The target, bacillithiol system protein YtxJ from Chitinophagaceae: MQLTPLESLDQLKELSQSESKQVILKHNTTCPISKGVLQRLESTDAVIPGIATIHVLDLHAHRDVSDAIATQFGVEHQSPQLLVLQKGSCVYTEWGYDISAEATAEALEDVGN

The starting binder, a 77-residue minibinder: DERRERIRKAIKQFRYEFRLQKKRLKAAKGNKARRKRALKNLKLIKKDFKEFVKEYEDDFDDEIKELAKEFERELEA

Here is the predicted structure of the unmutated complex.
Amino acid sequence: MQLTPLESLDQLKELSQSESKQVILKHNTTCPISKGVLQRLESTDAVIPGIATIHVLDLHAHRDVSDAIATQFGVEHQSPQLLVLQKGSCVYTEWGYDISAEATAEALEDVGN
Amino acid sequence: DERRERIRKAIKQFRYEFRLQKKRLKAAKGNKARRKRALKNLKLIKKDFKEFVKEYEDDFDDEIKELAKEFERELEA
């Protein structure tokens, strides 16, 4: 999957309101666990059906965006943390070593379109 | 210094994740999918920690070396 930076509150607003599912990874660039999770998601073998891009939030650079995610969706902050947003809601979240493309794909089968 | 403090925090986080996955493995009694996922994560933790040590070992002080050795013993048990 391709990686694209999430850097602003305006970008978060667009992603959250999307009709299609949008994947965010809250990433700590100085954390080896977060680096490992990101590397595995970037792998060509990592597939989430219907998802081409992961939006990577740098937790050191954009704390305002991280705080907004926790507040807007009522999700306790974790690091690393994956969220799937759709139509104003967080439809899936996971953290730490439980983050994987496979687990996300399975969860999204249950969410539907 | 900040670098060594980040290294100590990282080792603590590896240990926390390892213990969490060990706990999940025990709790997954009879659930083949949950057991497989926990075992996979335990292997990833071991791999990631070995790479972490190789990358940062030149920055380890004696206290960090002992902390890392203690966790390595835990990983092998």
């Amino acid at each position: 999957m391709q990686l694209t930076p999430l850097e602003s509150l305006d970008q978060l607003k667009e992603l959250s309101q999307s009709e299609s599912k949008q994947v965010i990874l809250k990433h700590n660039t100085t954390c080896p666990i977060s680096k490992g999770v990101l590397q595995r998601l970037e792998s060509t073998d990592a597939v989430i059906p219907g998802i081409a891009t992961i939006h990577v939030l740098d937790l050191h650079a954009h704390r305002d965006v991280s705080d907004a995610i926790a507040t807007q969706f009522g999700v306790e902050h974790q690091s690393p943390q994956l969220l799937v947003l759709q139509k104003g809601s967080c439809v899936y979240t996971e953290w730490g070593y439980d983050i994987s493309a496979e687990a996300t794909a399975e969860a999204l089968e249950d969410v539907g379109n | 210094d900040e670098r060594r403090e980040r290294i100590r925090k990282a080792i603590k986080q590896f240990r926390y994740e390892f213990r969490l996955q060990k706990k999940r493995l025990k709790a997954a009694k009879g659930n083949k999918a949950r057991r497989k996922r926990a075992l996979k994560n335990l292997k990833l933790i071991k791999k990631d920690f070995k790479e972490f040590v190789k990358e940062y070992e030149d920055d380890f002080d004696d206290e960090i070396k002992e902390l890392a050795k203690e966790f390595e013993r835990e990983l092998e048990a």

The site centres on a target loop carrying Gly96, Tyr97 and Asp98, next to Trp95 on a strand. Another loop supplies Thr30 and Cys31, and helices supply Pro32, Ile33, Arg40, Glu102, Ala103 and Glu106. The binder meets this surface with its first and second helices, and every mutation is in the binder. All structures and changes in binding here are predictions, not measurements.

Each mutant is made from, and compared with, the running best, initially the starting binder. Mutations are carried forward only where stated.

## Mutant 1

Problem: Binder Leu44 lies against target Arg40 and Tyr97, Asp48 salt-bridges the former and hydrogen-bonds the latter, and Phe52 rests on target Pro32. What do Leu44Phe, Asp48Ala and Phe52Tyr do?

Solution: The mutant ranks far worse. Both new rings keep the old partners, but Ala48 only grazes target Tyr97. Losing the aspartate's polar bonds is a plausible cause, though not an isolated one.

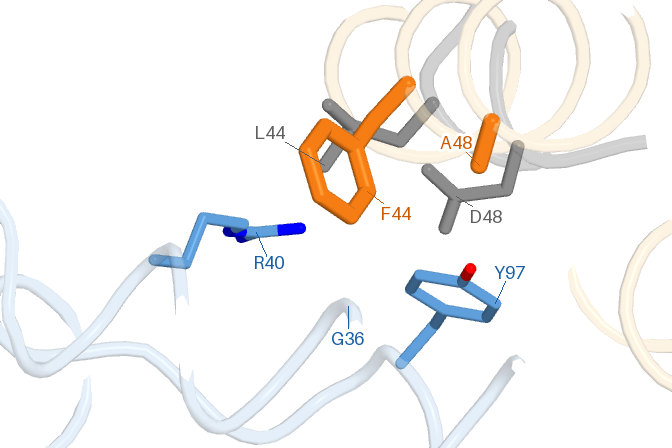
Leu44Phe and Asp48Ala near target Gly36, Arg40 and Tyr97, with old side chains gray, new ones orange and target residues blue. Dashes in these pictures mark polar contacts in a single prediction; the description keeps to bonds found in a majority of the models.

## Mutant 2

Problem: How does Leu44Gln fare, placing an amide where leucine meets target Arg40 and Tyr97?

Solution: It is predicted to be tolerated, ranking about the same. Glutamine touches both residues, suggesting that a polar chain of similar size can fill this space.

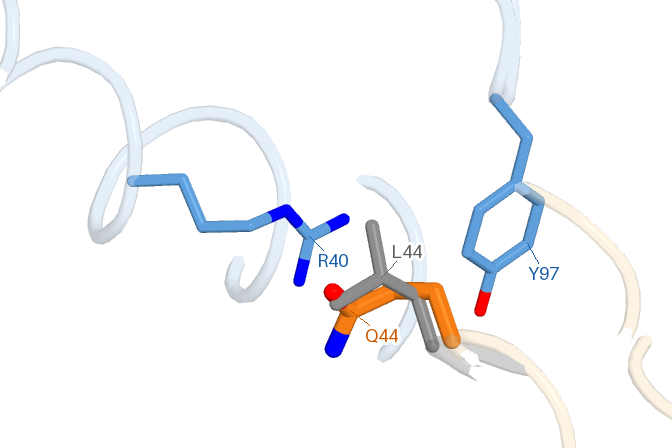
Leu44Gln beside target Arg40 and Tyr97.

## Mutant 3

Problem: Binder Phe14 covers target Pro32 and Ile33, while Glu17 and Ile45 touch target Tyr97. What follows from Phe14Tyr, Glu17Arg and Ile45Leu?

Solution: Predicted affinity decreases sharply. The binder cannot be placed reliably, so there are no contacts to explain the loss.

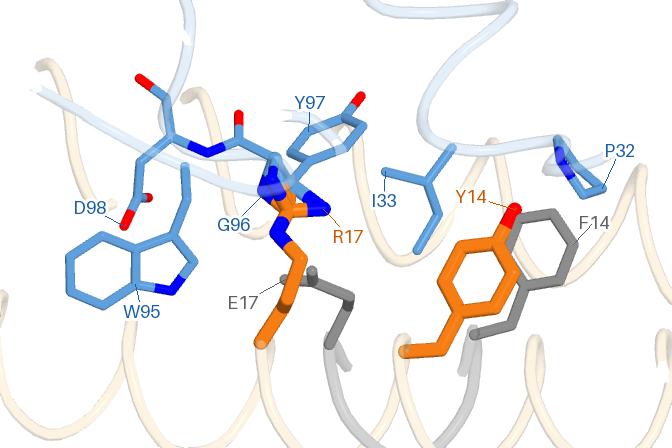
Glu17Arg and Phe14Tyr near target Pro32, Ile33 and Tyr97.

## Mutant 4

Problem: Binder Arg37 pairs with target Glu106, and Leu44 and Asp48 engage target Arg40 and Tyr97. What about Arg37Tyr, Leu44Ala and Asp48Leu?

Solution: They underperform badly in silico, and the binding geometry is uncertain. Removing charged partners for both target Glu106 and Arg40 may contribute.

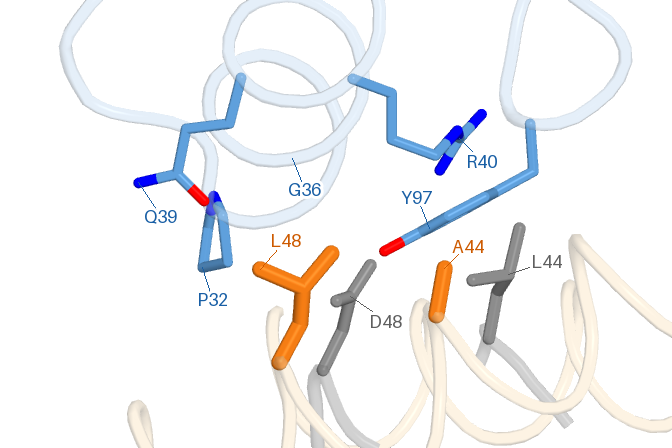
Asp48Leu and Leu44Ala near target Arg40 and Tyr97.

## Mutant 5

Problem: Binder Asn41 sits against target Tyr97, hydrogen-bonding to its backbone and to target Asp98. How does Asn41Arg compare?

Solution: It ranks worse. Arginine gains a salt bridge to target Asp98, as binder Lys40 does to target Glu102, but the backbone bond disappears. The long side chain probably fits this loop less well.

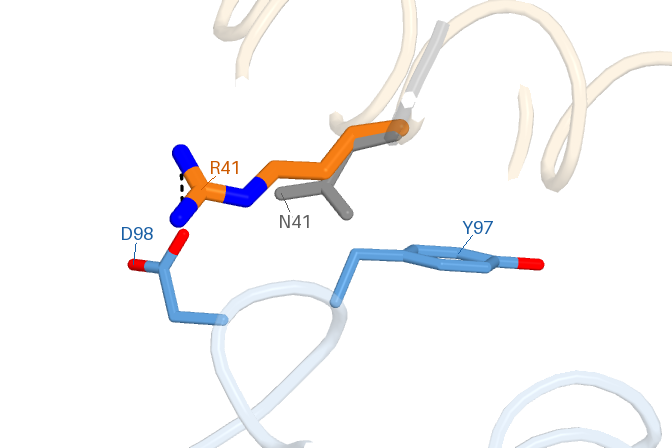
Asn41Arg beside target Tyr97 and Asp98.

## Mutant 6

Problem: Binder Leu20 touches target Trp95, Gln21 hydrogen-bonds to target Asp98, and Leu44 meets target Arg40 and Tyr97. What do Leu20Phe, Gln21Phe and Leu44Arg bring?

Solution: The set is predicted to be very damaging. Both rings find contacts, but Phe21 cannot make the hydrogen bond, and Arg44 brings positive charge close to target Arg40. Either could be costly.

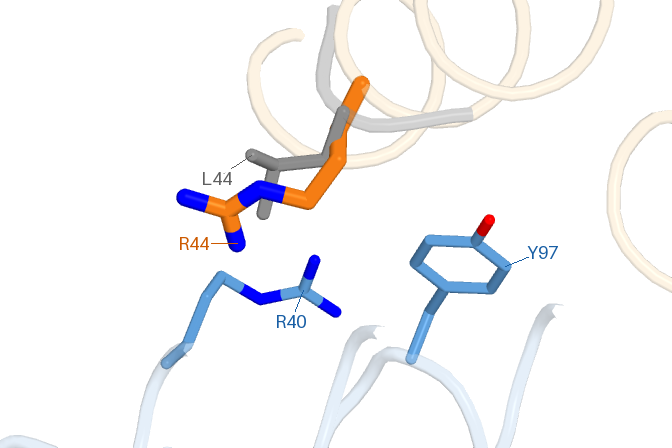
Leu44Arg beside target Arg40 and Tyr97.

## Mutant 7

Problem: What happens when Asn41Phe replaces the amide bonded to target Tyr97 and Asp98 with a ring?

Solution: Predicted affinity decreases steeply. Phenylalanine touches both residues but bonds to neither, and its bulk may suit the loop poorly.

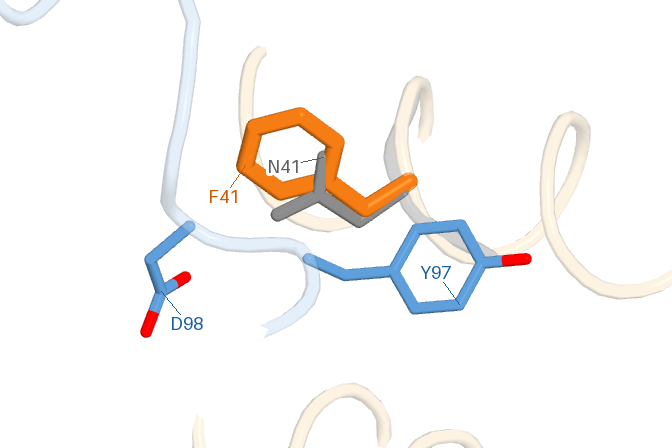
Asn41Phe beside target Tyr97 and Asp98.

## Mutant 8

Problem: Binder Ala33 has no lasting contact with the target. What does Ala33Arg do?

Solution: It ranks better and becomes the running best. Arginine reaches target Glu106 and forms a salt bridge, while binder Glu17 gains a hydrogen bond to the backbone of target Tyr97. The likely benefit is an added charge pair that sacrifices no existing contact.

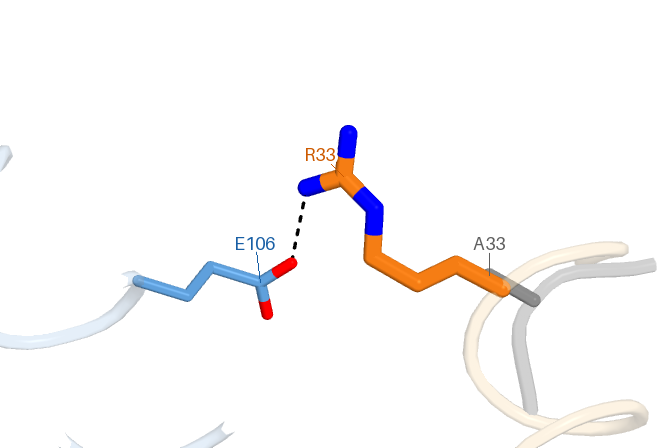
Ala33Arg beside target Glu106.

## Mutant 9

Problem: Binder Arg37 touches target Ala103 and pairs with Glu106, binder Lys40 grazes target Glu102, and Phe52 rests on target Pro32. How do Arg37Glu, Lys40Met and Phe52Ile fare?

Solution: This mutant ranks far worse. Ile52 still meets target Pro32, but Met40 makes no stable contact and Glu37 sits near target Glu106. Turning attraction into repulsion there is a likely contributor.

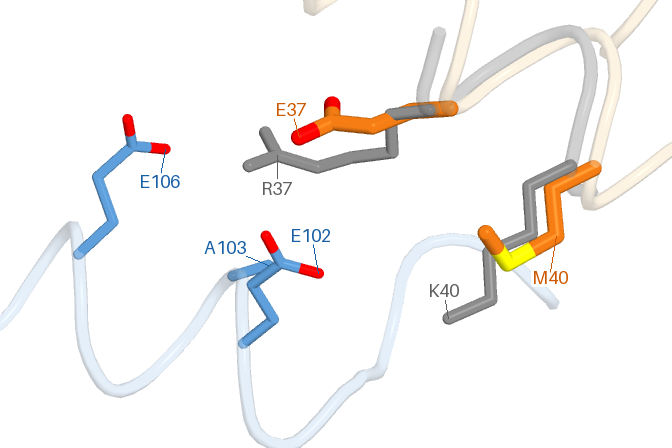
Arg37Glu and Lys40Met near target Glu102, Ala103 and Glu106.

## Mutant 10

Problem: Binder Glu17 and Asn41 hydrogen-bond to the backbone of target Tyr97, and Arg24 salt-bridges target Asp98. What comes of Glu17Ser, Arg24Tyr and Asn41Ile?

Solution: Predicted affinity is about unchanged. Those polar bonds vanish, though Ser17 and Ile41 still touch target Tyr97 and Ile41 also meets Asp98. The contacts do not explain this tolerance, but compact isoleucine may fit where larger residues struggle.

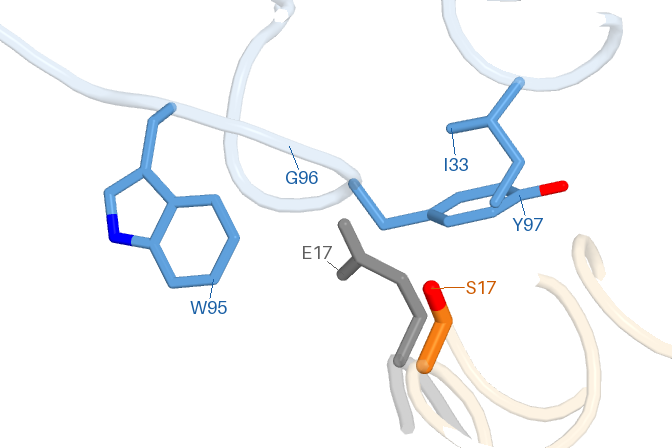
Glu17Ser near target Gly96 and Tyr97.

## Mutant 11

Problem: Binder Glu17 bonds to target Tyr97, Gln21 bonds to target Asp98, and Ile45 leans on target Tyr97. What is the effect of Glu17Ala, Gln21His and Ile45Thr?

Solution: The combination underperforms heavily in silico. Each new residue touches target Tyr97, but the hydrogen bonds go, as does binder Leu20's contact with target Trp95. Since Glu17 was replaced without cost in mutant 10, suspicion leans toward the other changes.

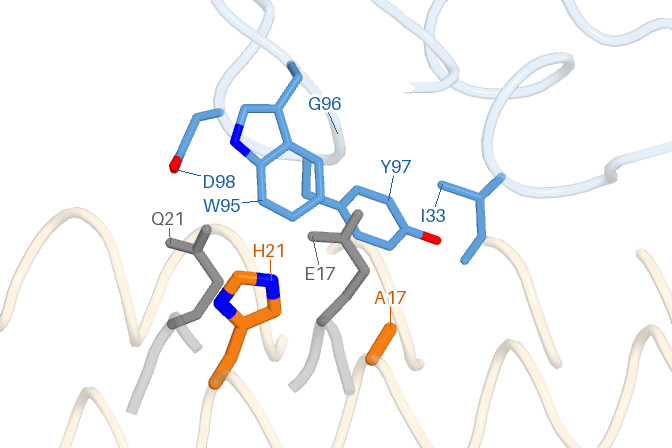
Glu17Ala and Gln21His near target Tyr97 and Asp98.

## Mutant 12

Problem: Binder Gln21 hydrogen-bonds to target Asp98. How does Gln21Phe fare alone?

Solution: It is predicted to be damaging. The ring finds no stable partner, and binder Glu17 loses its bond to target Tyr97. An amide seems to suit the acidic neighbour better than a hydrophobic ring does.

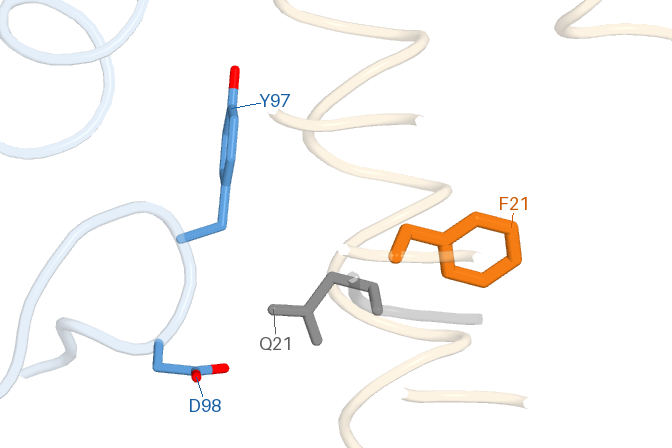
Gln21Phe near target Tyr97 and Asp98.

## Mutant 13

Problem: Binder Arg24 pairs with target Asp98, while Asn41 and Ile45 engage target Tyr97. What do Arg24Lys, Asn41Phe and Ile45Gln do?

Solution: The mutant ranks far worse, with no dependable placement on the target. Asn41Phe, already costly alone, may be enough to account for this.

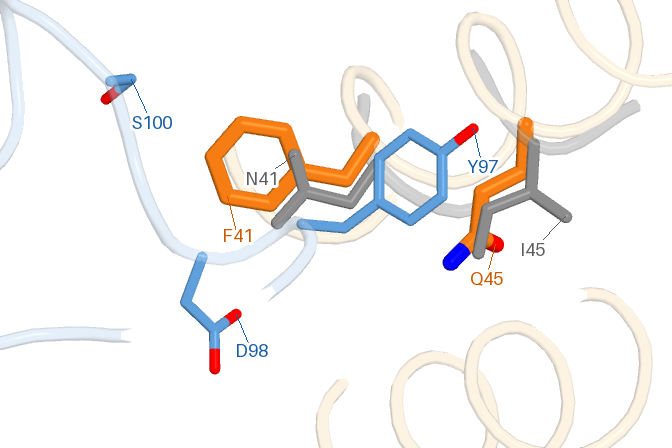
Asn41Phe and Ile45Gln near target Tyr97 and Asp98.

## Mutant 14

Problem: Binder Phe14 covers target Pro32 and Ile33, and Glu17 and Gln21 bond to target Tyr97 and Asp98 respectively. What follows from Phe14Leu, Glu17Leu and Gln21Arg?

Solution: Predicted affinity decreases greatly. Both leucines touch target Ile33 and Tyr97, and Arg21 salt-bridges target Asp98. However, binder Tyr16 and Leu20 leave target Trp95, and new bonds form to target Lys35, suggesting an unfavorable shift of the binder.

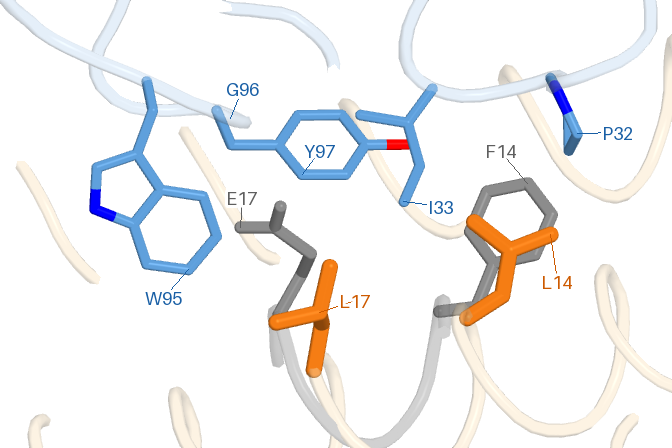
Phe14Leu and Glu17Leu near target Pro32, Ile33 and Tyr97.

## Mutant 15

Problem: Binder Arg33 and Arg37 both pair with target Glu106, and Leu44 meets target Arg40 and Tyr97. How do Arg33Tyr, Arg37His and Leu44Phe compare?

Solution: They underperform in silico. Phe44 keeps the old partners and Tyr33 hydrogen-bonds to target Glu106, but His37 makes no lasting contact. Losing the salt bridges, along with the packing on target Trp95, probably matters.

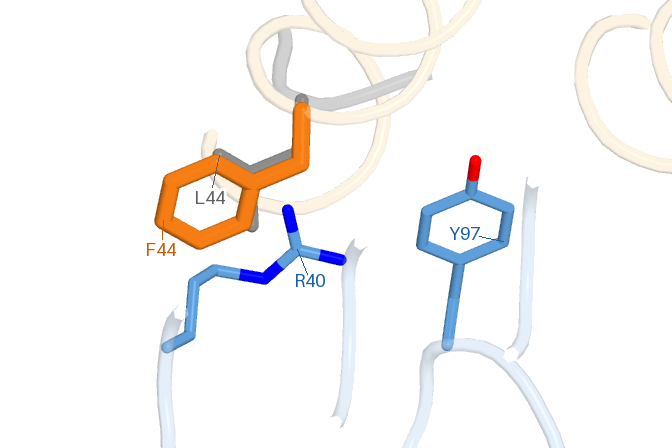
Leu44Phe beside target Arg40 and Tyr97.

## Mutant 16

Problem: Binder Phe14 covers target Pro32 and Ile33, Ile45 touches target Tyr97, and Asp48 bonds to target Arg40 and Tyr97. What about Phe14Tyr, Ile45Thr and Asp48Arg?

Solution: The mutant ranks worse. Tyr14 keeps its packing, but Thr45 and Arg48 only brush target Tyr97. The loss plausibly reflects a looser hold on that ring and the missing salt bridge to target Arg40.

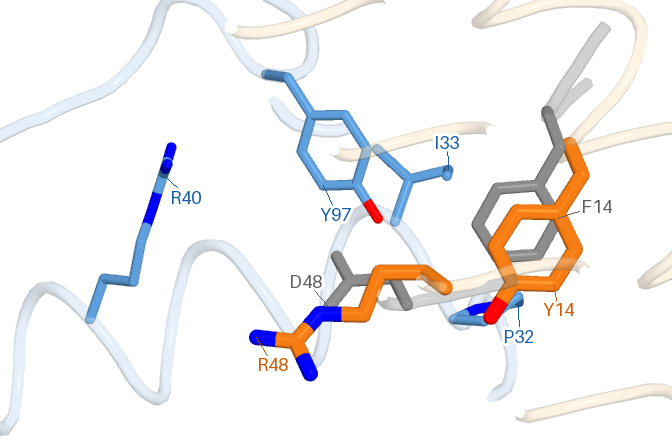
Phe14Tyr and Asp48Arg near target Pro32, Ile33, Arg40 and Tyr97.

## Mutant 17

Problem: Binder Gln13 touches target Ile33, Leu20 meets target Trp95, and Phe52 rests on target Pro32. What do Gln13Asp, Leu20Tyr and Phe52Trp bring?

Solution: They outperform the running best in silico and are carried forward. Asp13 only skims target Cys31 and Ile33, Tyr20 and Trp52 keep the old partners, and binder Arg6 now reaches target Thr30. Larger rings may cover target Trp95 and Pro32 more fully, but no single mutation can be credited.

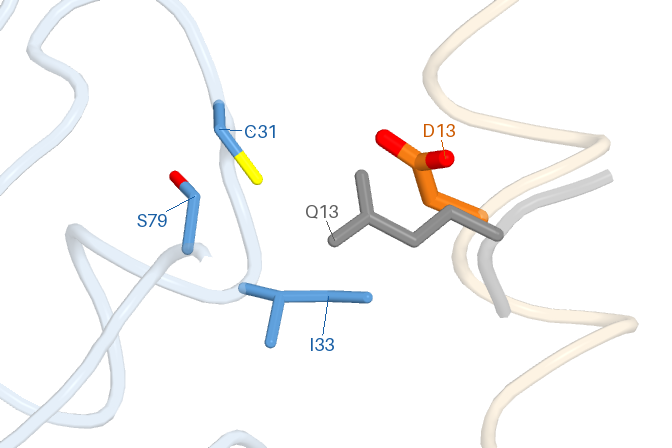
Gln13Asp near target Cys31 and Ile33.

## What the target wants

The best design overall combines Gln13Asp, Leu20Tyr, Ala33Arg and Phe52Trp. It ranks far better than the starting binder, and its interface is predicted with confidence.

Its sequence: DERRERIRKAIKDFRYEFRYQKKRLKAAKGNKRRRKRALKNLKLIKKDFKEWVKEYEDDFDDEIKELAKEFERELEA

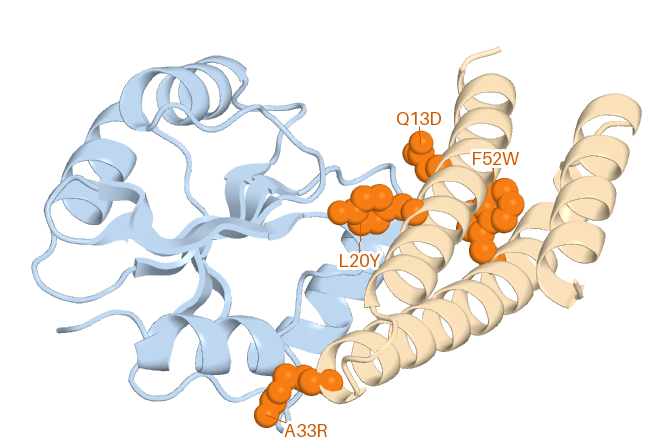
The whole final complex, with the target pale blue, the binder pale orange and side chains that differ from the start as orange spheres.

The predictions favor aromatic cover for the target's hydrophobic patches: binder Phe14 and Trp52 around Pro32, with Phe14 also on Ile33, and binder Tyr16 and Tyr20 on Trp95. They also favor complementary charges, with binder Arg33 and Arg37 facing target Glu106, and Asp48 bonding to target Arg40 and Tyr97. Of these, only Arg33 is supported by a single mutation.

At the target's Tyr97 and Asp98 loop, the favored arrangement has hydrogen-bonding amides at binder positions 21 and 41, with Ile45 against the tyrosine ring. Binder position 44 accepts leucine or glutamine, while Glu17, Arg24 and Asn41 can be replaced together, in one combination, at little predicted cost.

The predictions argue against phenylalanine at binder position 21, phenylalanine or arginine at 41 and, less directly, like charges facing target Arg40 or Glu106. A new salt bridge looks most useful where it displaces no existing contact.